Mutating a minibinder against a Nocardia DUF6188 family protein

The starting design was a helical minibinder of 68 residues, modelled with its third helix and C-terminal tail lying across the strands and neighbouring loops of its target, a DUF6188 family protein from Nocardia. The structures and binding outcomes described here are all in silico predictions, and none was measured.

Target sequence: MPISKGSILTELEDRWILPLRGQSVMSTTRRDNVIELTTDEGCMITVDMAALLSPGHATKSDPDRRPLITWDASVVEEAVCARIISSVGFKSGTLRVKFENGWTLLARKDDATASVRFGDDSLWRQTPSGGVLD

Starting design: QSFLEKRFMELYKLLKSETTQKAFEADYNIDMNLIEEEMKKNGKGLSEKEENLLLKALYWDVAPEDDN

Predicted complex (target, then binder):
């Protein structure tokens, strides 16, 4: 299957495993209240600045997880301009991206909007009723 | 070829497993763990670094949405 929006995705009961593993985020763009992460293969991850960033796992007990807007911009850049090892679009609407450097980006369904695109094609996006693959 | 499909075909060549996406999803969760165990026991195949990276990736693919 092609690498575009019709690429093969792994679907589990509650999530899709998005095909971003191994791609490196090469740049970020801040625009309005979102940050756009662009990868070396032409994918774009867009999340609300209310999304959580952590040098750890971004679990409920993680004392260092906090909104992107509260981190220094240079720290955000160093954290997310890295190779992706896991990108998961939950059917609930949550997006979780794990980077090889240990950082985690987490856009929780109730807190922050999120989407993932390949070129002009949507791969995954949050909606009011959950995450959709389109 | 999609990015995921390309990775599946490369993994298939190593595992000699079924080639469908459904077989990949099932075998991905099972065969990757089995291959890691076999490679650790026999000392062949992936390097330790490659195994650790793949294990981390697989863990985060399946880790609970809202864990501890």
């Amino acid at each position: 299957m092609p690498i575009s929006k019709g690429s093969i995705l792994t679907e589990l009961e509650d999530r899709w495993i998005l095909p971003l593993r191994g791609q490196s985020v090469m740049s970020t763009t801040r625009r309005d209240n979102v940050i756009e992460l662009t990868t070396d293969e032409g994918c774009m991850i867009t999340v609300d600045m209310a999304a959580l960033l952590s040098p750890g796992h971004a679990t409920k007990s993680d004392p260092d997880r906090r909104p992107l807007i509260t981190w220094d911009a240079s720290v955000v850049e160093e954290a997310v301009c890295a190779r992706i090892i896991s990108s998961v679009g939950f059917k609930s609407g949550t997006l979780r991206v794990k980077f090889e450097n240990g950082w985690t980006l987490l856009a929780r369904k109730d807190d922050a909007t999120a989407s993932v695109r390949f070129g002009d094609d949507s791969l995954w996006r949050q909606t009011p009723s959950g995450g959709v693959l389109d | 070829q999609s990015f995921l499909e390309k990775r599946f075909m490369e993994l298939y060549k190593l595992l000699k497993s079924e080639t469908t996406q459904k077989a990949f999803e099932a075998d991905y969760n099972i065969d990757m763990n089995l291959i890691e165990e076999e490679m650790k026991k026999n000392g062949k195949g992936l390097s330790e670094k490659e195994e650790n990276l793949l294990l981390k990736a697989l863990y985060w693919d399946v880790a609970p949405e809202d864990d501890n």

On the binder's third helix, Leu53 rested against the target's Glu100 and Ala57 against its Ile85. Binder Trp60 lay against target His57, Arg96 and Lys98, with a backbone hydrogen bond to Arg96. Binder Asp61 formed a salt bridge with target Arg21, touched Ile17 and hydrogen bonded to Ser86 and Arg15.

From Val62 to Pro64, the binder made backbone hydrogen bonds to the target's Arg15 and Arg96. Further along its tail, Glu65 sat on target Phe90 and Thr94 and hydrogen bonded to Ser92 and Thr94, while binder Asp66 and Asp67 met target Lys60 and Thr59, respectively. Each mutant was compared with the incumbent, the best design up to that point. Mutations always refer to the binder.

Ser47Thr added a methyl group to a loop residue that had no persistent contact with the target. Predicted binding was essentially unchanged, and the starting design stayed. The threonine also remained clear of the target, although the pose shifted and binder Asp66 picked up a salt bridge with target Arg65.

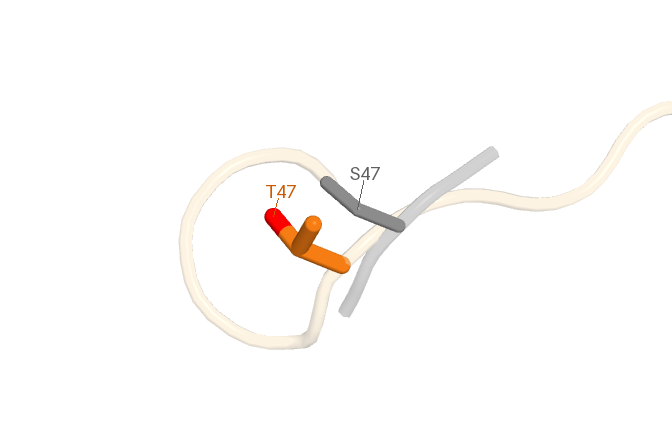
Ser47Thr, with the old side chain in gray and the new in orange; target residues, blue in these close-ups, are too distant to be drawn here. Each close-up shows one of several predicted models, with close polar atoms joined by dashes; the text follows the consensus of the predictions, so the two can differ.

Ala57Gly removed the methyl group that rested on target Ile85. The result was a predicted gain, and this mutant became the incumbent. The binder shifted, Gly57 made a backbone hydrogen bond to target Arg21, and binder Asp66 now lay against target Thr59. Glycine usually costs a helix some stability, but here the missing methyl may have let the backbone settle within reach of the arginine.

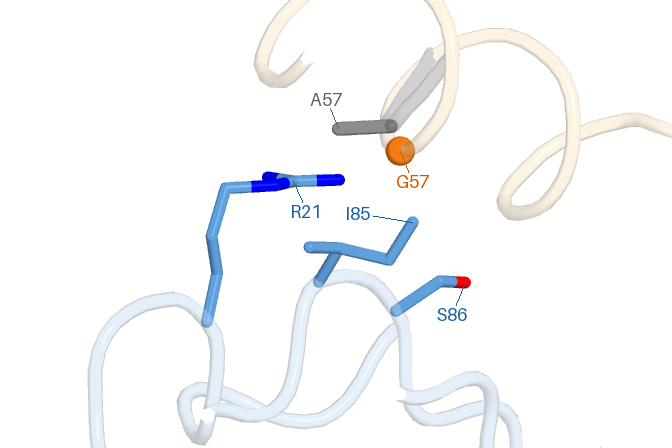
Ala57Gly beside target Arg21, Ile85 and Ser86.

Trp60Gly/Asn68Gln removed the indole lying against target His57, Arg96 and Lys98 and lengthened the terminal residue, which touched target Arg108. The predicted loss was large, and the model could no longer place the binder reliably. The two mutations were not separated, but the tryptophan is the likelier cause: a broad aromatic ring suits the flat and cationic groups of such neighbours, and glycine offers them nothing in its place.

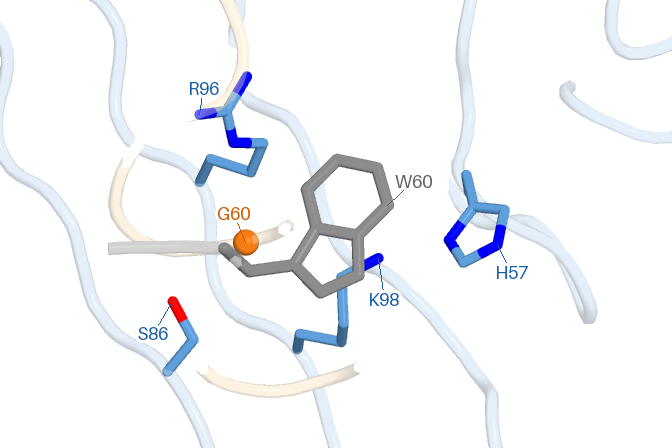
Trp60Gly with target His57, Ser86, Arg96 and Lys98.

Leu46Phe put an aromatic ring at a loop position that had no lasting contact with the target. By the model, this mutant was less likely to bind. The phenylalanine did not engage the target either, so the contacts leave the result unexplained; the ring may have disturbed the binder's own packing.

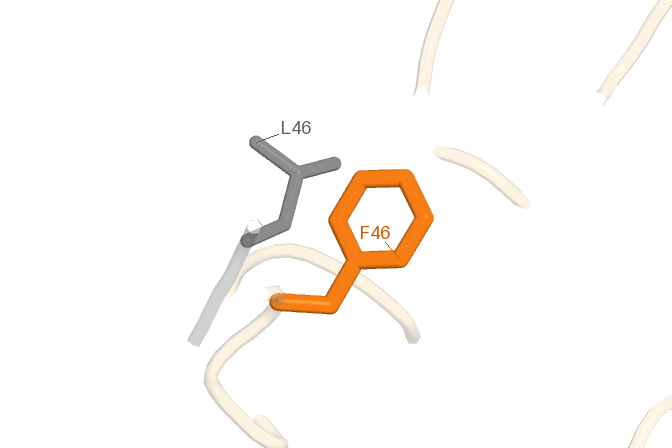
Leu46Phe, with no target residue near enough to be drawn.

Lys56Glu/Asp66Lys reversed two charges, at a helix residue that grazed target Ile85 and a tail residue that rested on target Thr59. The calculation showed no real preference, and the incumbent stood. Glu56 packed against Ile85, while Lys66 had no stable partner. Binder Asn68 gained a hydrogen bond to target Arg96 and contact with Leu106, but binder Glu65 lost its bond to target Thr94. The tail seems to have traded contacts for others of similar worth.

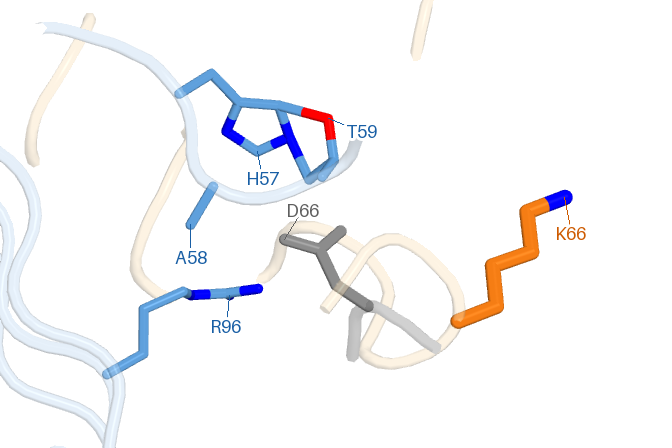
Asp66Lys with target His57, Ala58, Thr59 and Arg96.

Asp66Glu kept the charge of the residue on target Thr59 and extended it by a methylene. The mutant performed about like the incumbent in silico and was not kept. The glutamate reached target Lys60 and formed a salt bridge with Arg65, but an ion pair on an exposed tail probably earns little in competition with water.

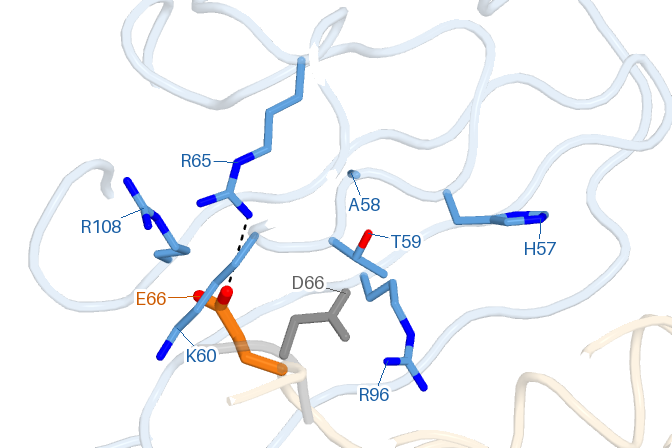
Asp66Glu among target His57, Ala58, Thr59, Lys60, Arg65, Arg96 and Arg108.

Asp67Asn neutralized a residue that, in the incumbent, lay against target Lys60 and formed a salt bridge with it. This was expected neither to help nor to hurt. The asparagine only brushed target Thr94, which suggests that the bridge had been dispensable.

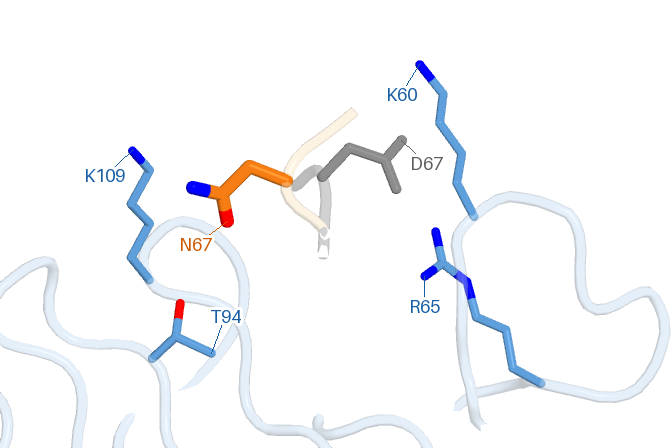
Asp67Asn with target Lys60, Arg65, Thr94 and Lys109.

Leu54Ala/Leu58Glu replaced two leucines, a turn apart on the third helix, that each lightly touched target Arg21. The calculation strongly disfavored the pair and found no convincing binding mode. An acid near an arginine might look attractive, but these leucines may serve mainly to hold the helix against the rest of the binder. Shrinking one and charging the other could undo that support, though their separate shares are unknown.

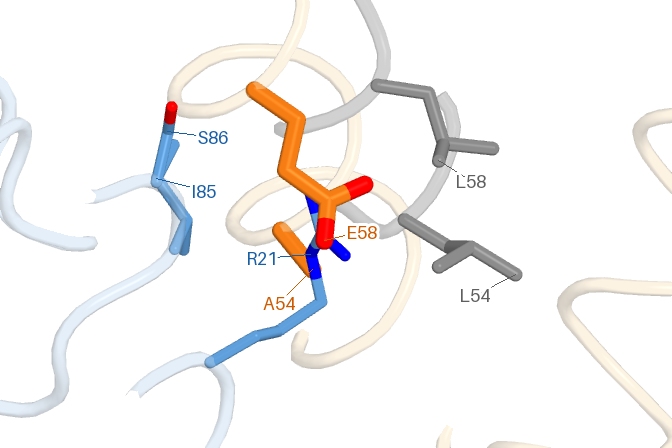
Leu54Ala/Leu58Glu laid onto the earlier design's pose, with target Arg21, Ile85 and Ser86.

Lys56Ile placed a branched hydrophobic side chain where the lysine skimmed target Ile85. There was no appreciable predicted gain or loss. The pose moved and Ile56 packed on Ile85, as the glutamate had done, so fuller contact at this spot apparently was not enough to matter.

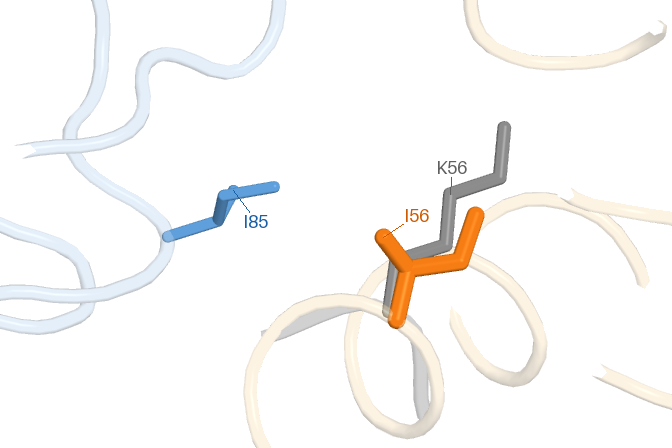
Lys56Ile next to target Ile85.

Asp67Glu lengthened the acid that paired with target Lys60. The model rated the mutant about as likely to bind as the incumbent. Glu67 still lay against the lysine but made no salt bridge, again implying that little depended on that ion pair.

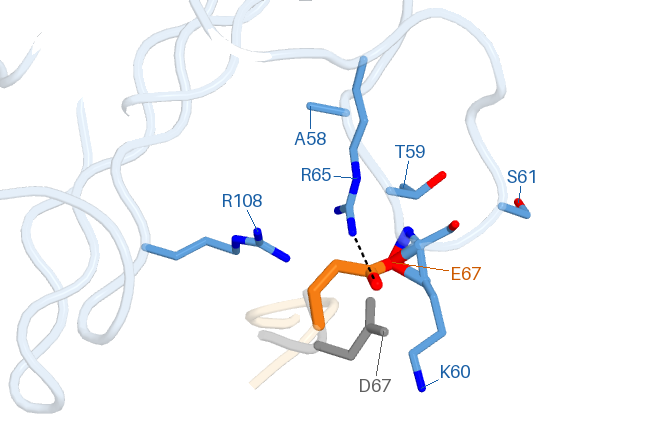
Asp67Glu with target Ala58, Thr59, Lys60, Ser61, Arg65 and Arg108.

Asn68Lys put a positive side chain on the terminal residue, which had rested on target Arg108. The prediction hardly moved. Lys68 made glancing contact with target Asp14, and binder Asp67 formed salt bridges with target Arg65 and Arg108. The end of the tail appeared able to adopt several roughly equivalent arrangements.

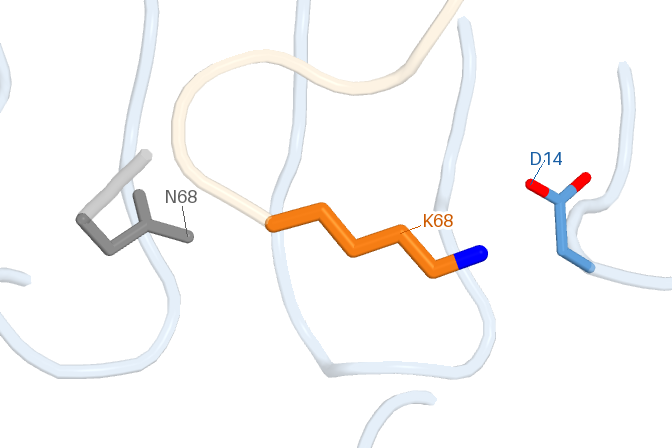
Asn68Lys near target Asp14, with the old binder laid onto the new pose.

Glu65Leu replaced an acid that sat on target Phe90 and hydrogen bonded to Ser92 and Thr94, but also lay close to the like charge of target Asp14. In silico it was a draw, and the glutamate was retained. The leucine packed on Phe90 and Thr94. Binder Asp66 gained packing and a main-chain hydrogen bond with target Lys60, and binder Asp67 a backbone bond to target Arg65. These contacts, along with relief of the repulsion, may have offset the lost polar bonds.

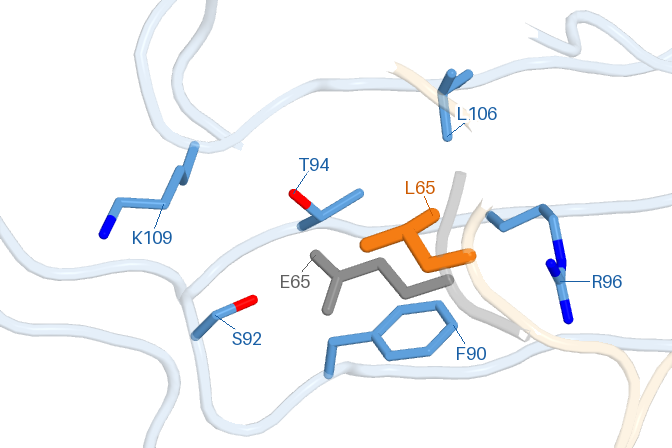
Glu65Leu with target Phe90, Ser92, Thr94, Arg96, Leu106 and Lys109.

Leu58Phe enlarged one of the leucines at the fringe of target Arg21. The mutation was expected to hurt binding. The ring did pack on the arginine, but the pose shifted and binder Asp66 lost contact with target Thr59. Perhaps the bulkier residue altered how the helix sat; taken with the glutamate double mutant, it suggests that leucine's size and hydrophobicity suit this position.

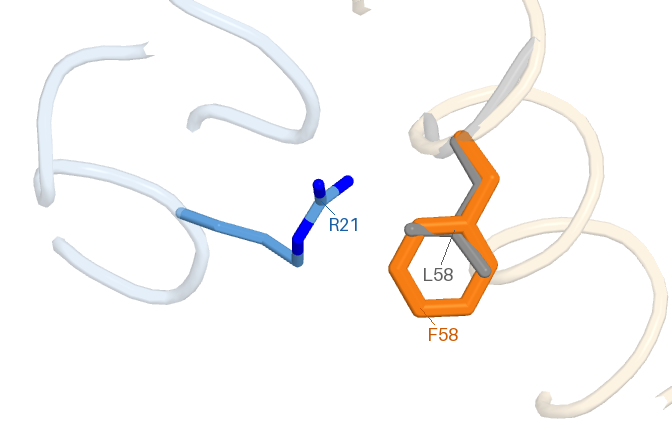
Leu58Phe beside target Arg21.

Asp66Tyr swapped the small acid on target Thr59 for a large aromatic residue. Predicted binding stayed level. The tyrosine found no consistent partner, while binder Asp67 formed a salt bridge with target Arg65. Position 66 had now tolerated acidic, basic and aromatic side chains, as one would expect of a loosely held residue.

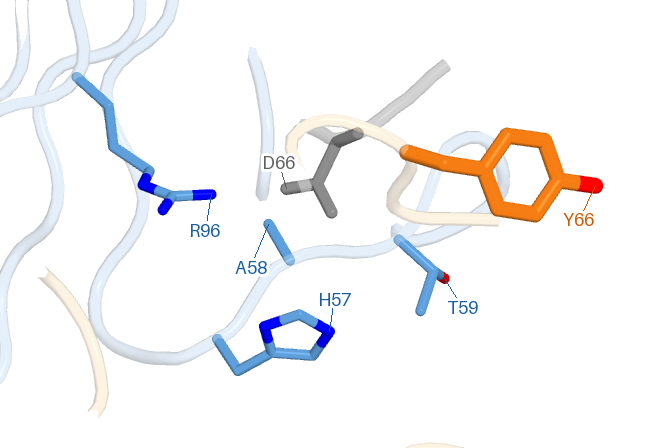
Asp66Tyr with target His57, Ala58, Thr59 and Arg96.

Asn68Glu introduced an acid at the residue that touched target Arg108. The calculation was indifferent to it. Despite the complementary charge, Glu68 held no lasting contact with the target. With both lysine and glutamate tolerated here, the earlier collapse of Trp60Gly/Asn68Gln pointed more firmly to the tryptophan.

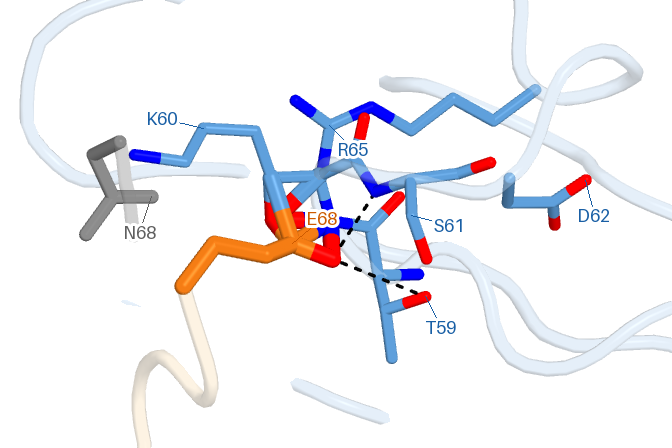
Asn68Glu with target Thr59, Lys60, Ser61, Asp62 and Arg65, the old binder laid onto the new pose.

Leu54Val/Val62Ser shortened a leucine that grazed target Arg21 and made polar a valine whose backbone bonded to target Arg15. This mutant underperformed in silico. Val54 no longer reached the target, whereas Ser62 kept the backbone bond. The pose shifted, and binder Asp67 took over from Asp66 on target Thr59. Reduced hydrophobic support for the helix is a plausible cause, consistent with Leu54Ala/Leu58Glu, but either mutation could be responsible.

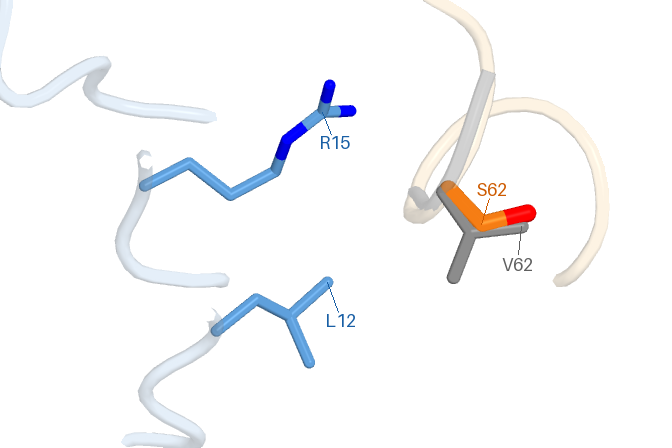
Val62Ser with target Leu12 and Arg15.

Asp27Leu/Leu34Glu changed two residues on the second helix, an aspartate with no regular target contact and a leucine that packed on target Leu12. It brought a large predicted gain and became the incumbent, with Gly57 carried forward. Leu27 lightly touched target Thr10 and Ile17, and Glu34 had no stable contact. A leucine should suit that partly hydrophobic strand surface better than a carboxylate, and moving the hydrophobic residue two turns along may have seated the helix better. Such slight contacts do not explain the size of the effect, however, and neither mutation was tested alone.

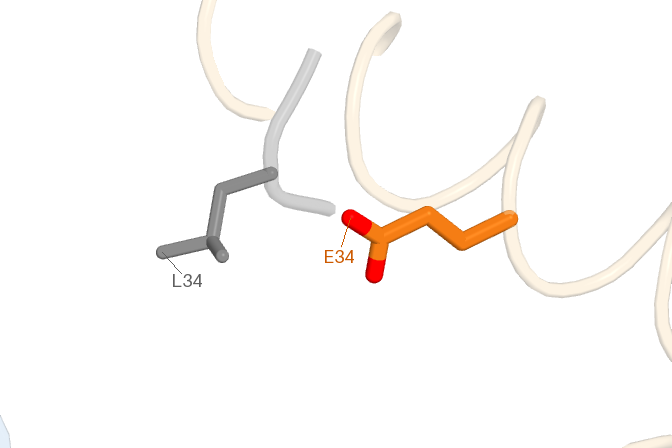
Leu34Glu, with the old binder laid onto the new pose and no target residue close enough to be drawn.

Ile35Val/Asp66Asn trimmed a second-helix residue that did not engage the target and neutralized the tail acid, which by now only brushed target Lys60. The mutant was on a par with the new incumbent in silico and did not replace it. Val35 stayed off the target and Asn66 kept the same faint contact, so these conservative changes seem to have disturbed little.

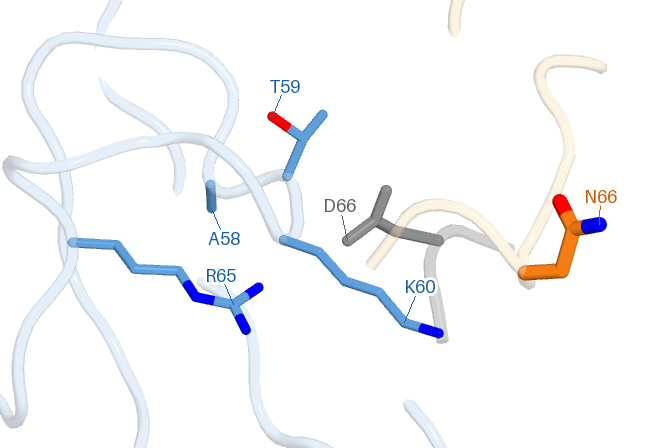
Asp66Asn with target Ala58, Thr59, Lys60 and Arg65.

Ala63Ser/Glu65Pro altered the alanine whose backbone bonded to target Arg15 and Arg96, and the glutamate that sat on target Phe90 and bonded to Ser92 and Thr94. The outcome was a predicted loss. Ser63 preserved the backbone bonds and Pro65 still touched Phe90, but the bonds to Ser92 and Thr94 were gone, and binder Trp60 no longer packed on target Arg96. Since leucine had been tolerated at position 65, the missing hydrogen bonds are probably not the whole explanation. Proline may have constrained the tail awkwardly, or the serine may have contributed.

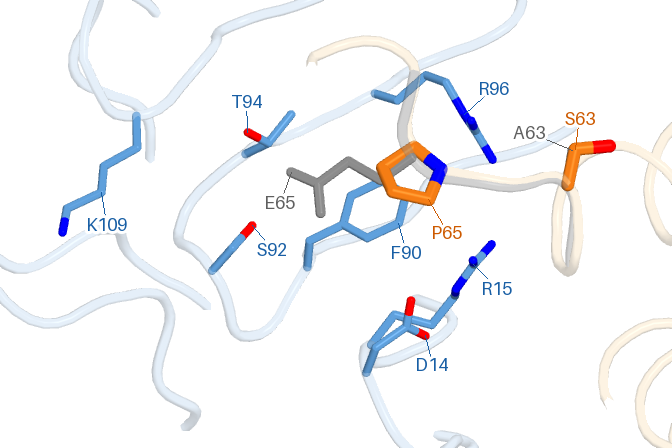
Ala63Ser/Glu65Pro with target Asp14, Arg15, Phe90, Ser92, Thr94, Arg96 and Lys109.

The best design overall was Asp27Leu/Leu34Glu/Ala57Gly. It far outperformed the starting design in silico, and the model was confident of its interface.

Final design: QSFLEKRFMELYKLLKSETTQKAFEALYNIDMNEIEEEMKKNGKGLSEKEENLLLKGLYWDVAPEDDN

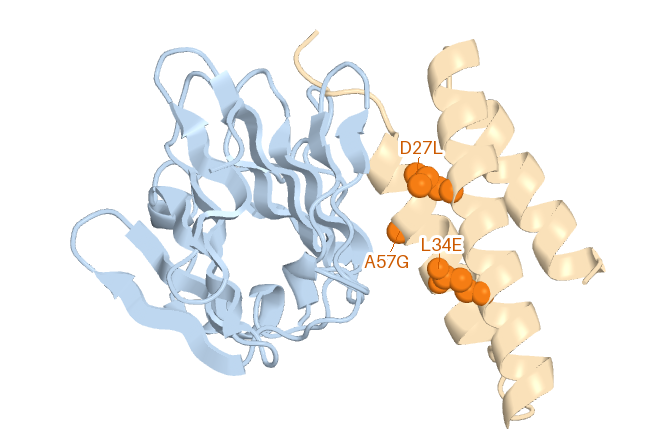
The whole final complex, with the target in pale blue, the binder in pale orange and the side chains that differ from the start as orange spheres.

For this target, the predictions favor an interface carried by the end of the third helix and the start of the tail. They point to a large aromatic at binder position 60, where tryptophan lay against target His57, Arg96 and Lys98, and to glycine over alanine at 57, with its backbone bonded to target Arg21. Binder Asp61, which paired with Arg21 and bonded to target Ser86 and Arg15, was never varied, nor was Leu53 on target Glu100, so their value is inferred from contacts alone. Binder residues 62 to 64 supplied backbone bonds to target Arg15 and Arg96, and either glutamate or leucine at 65 could cover target Phe90. On the second helix, the predictions favor Leu27 and Glu34 as a pair.

They also favor keeping the binder's leucines at 46, 54 and 58, slight or absent as their target contacts were. Phenylalanine at 46 or 58 is best avoided, as are the combinations that stripped Trp60, shrank Leu54, or put serine at 63 with proline at 65. Extra packing from binder position 56 and new charges or salt bridges at 66 to 68 offered no predicted advantage.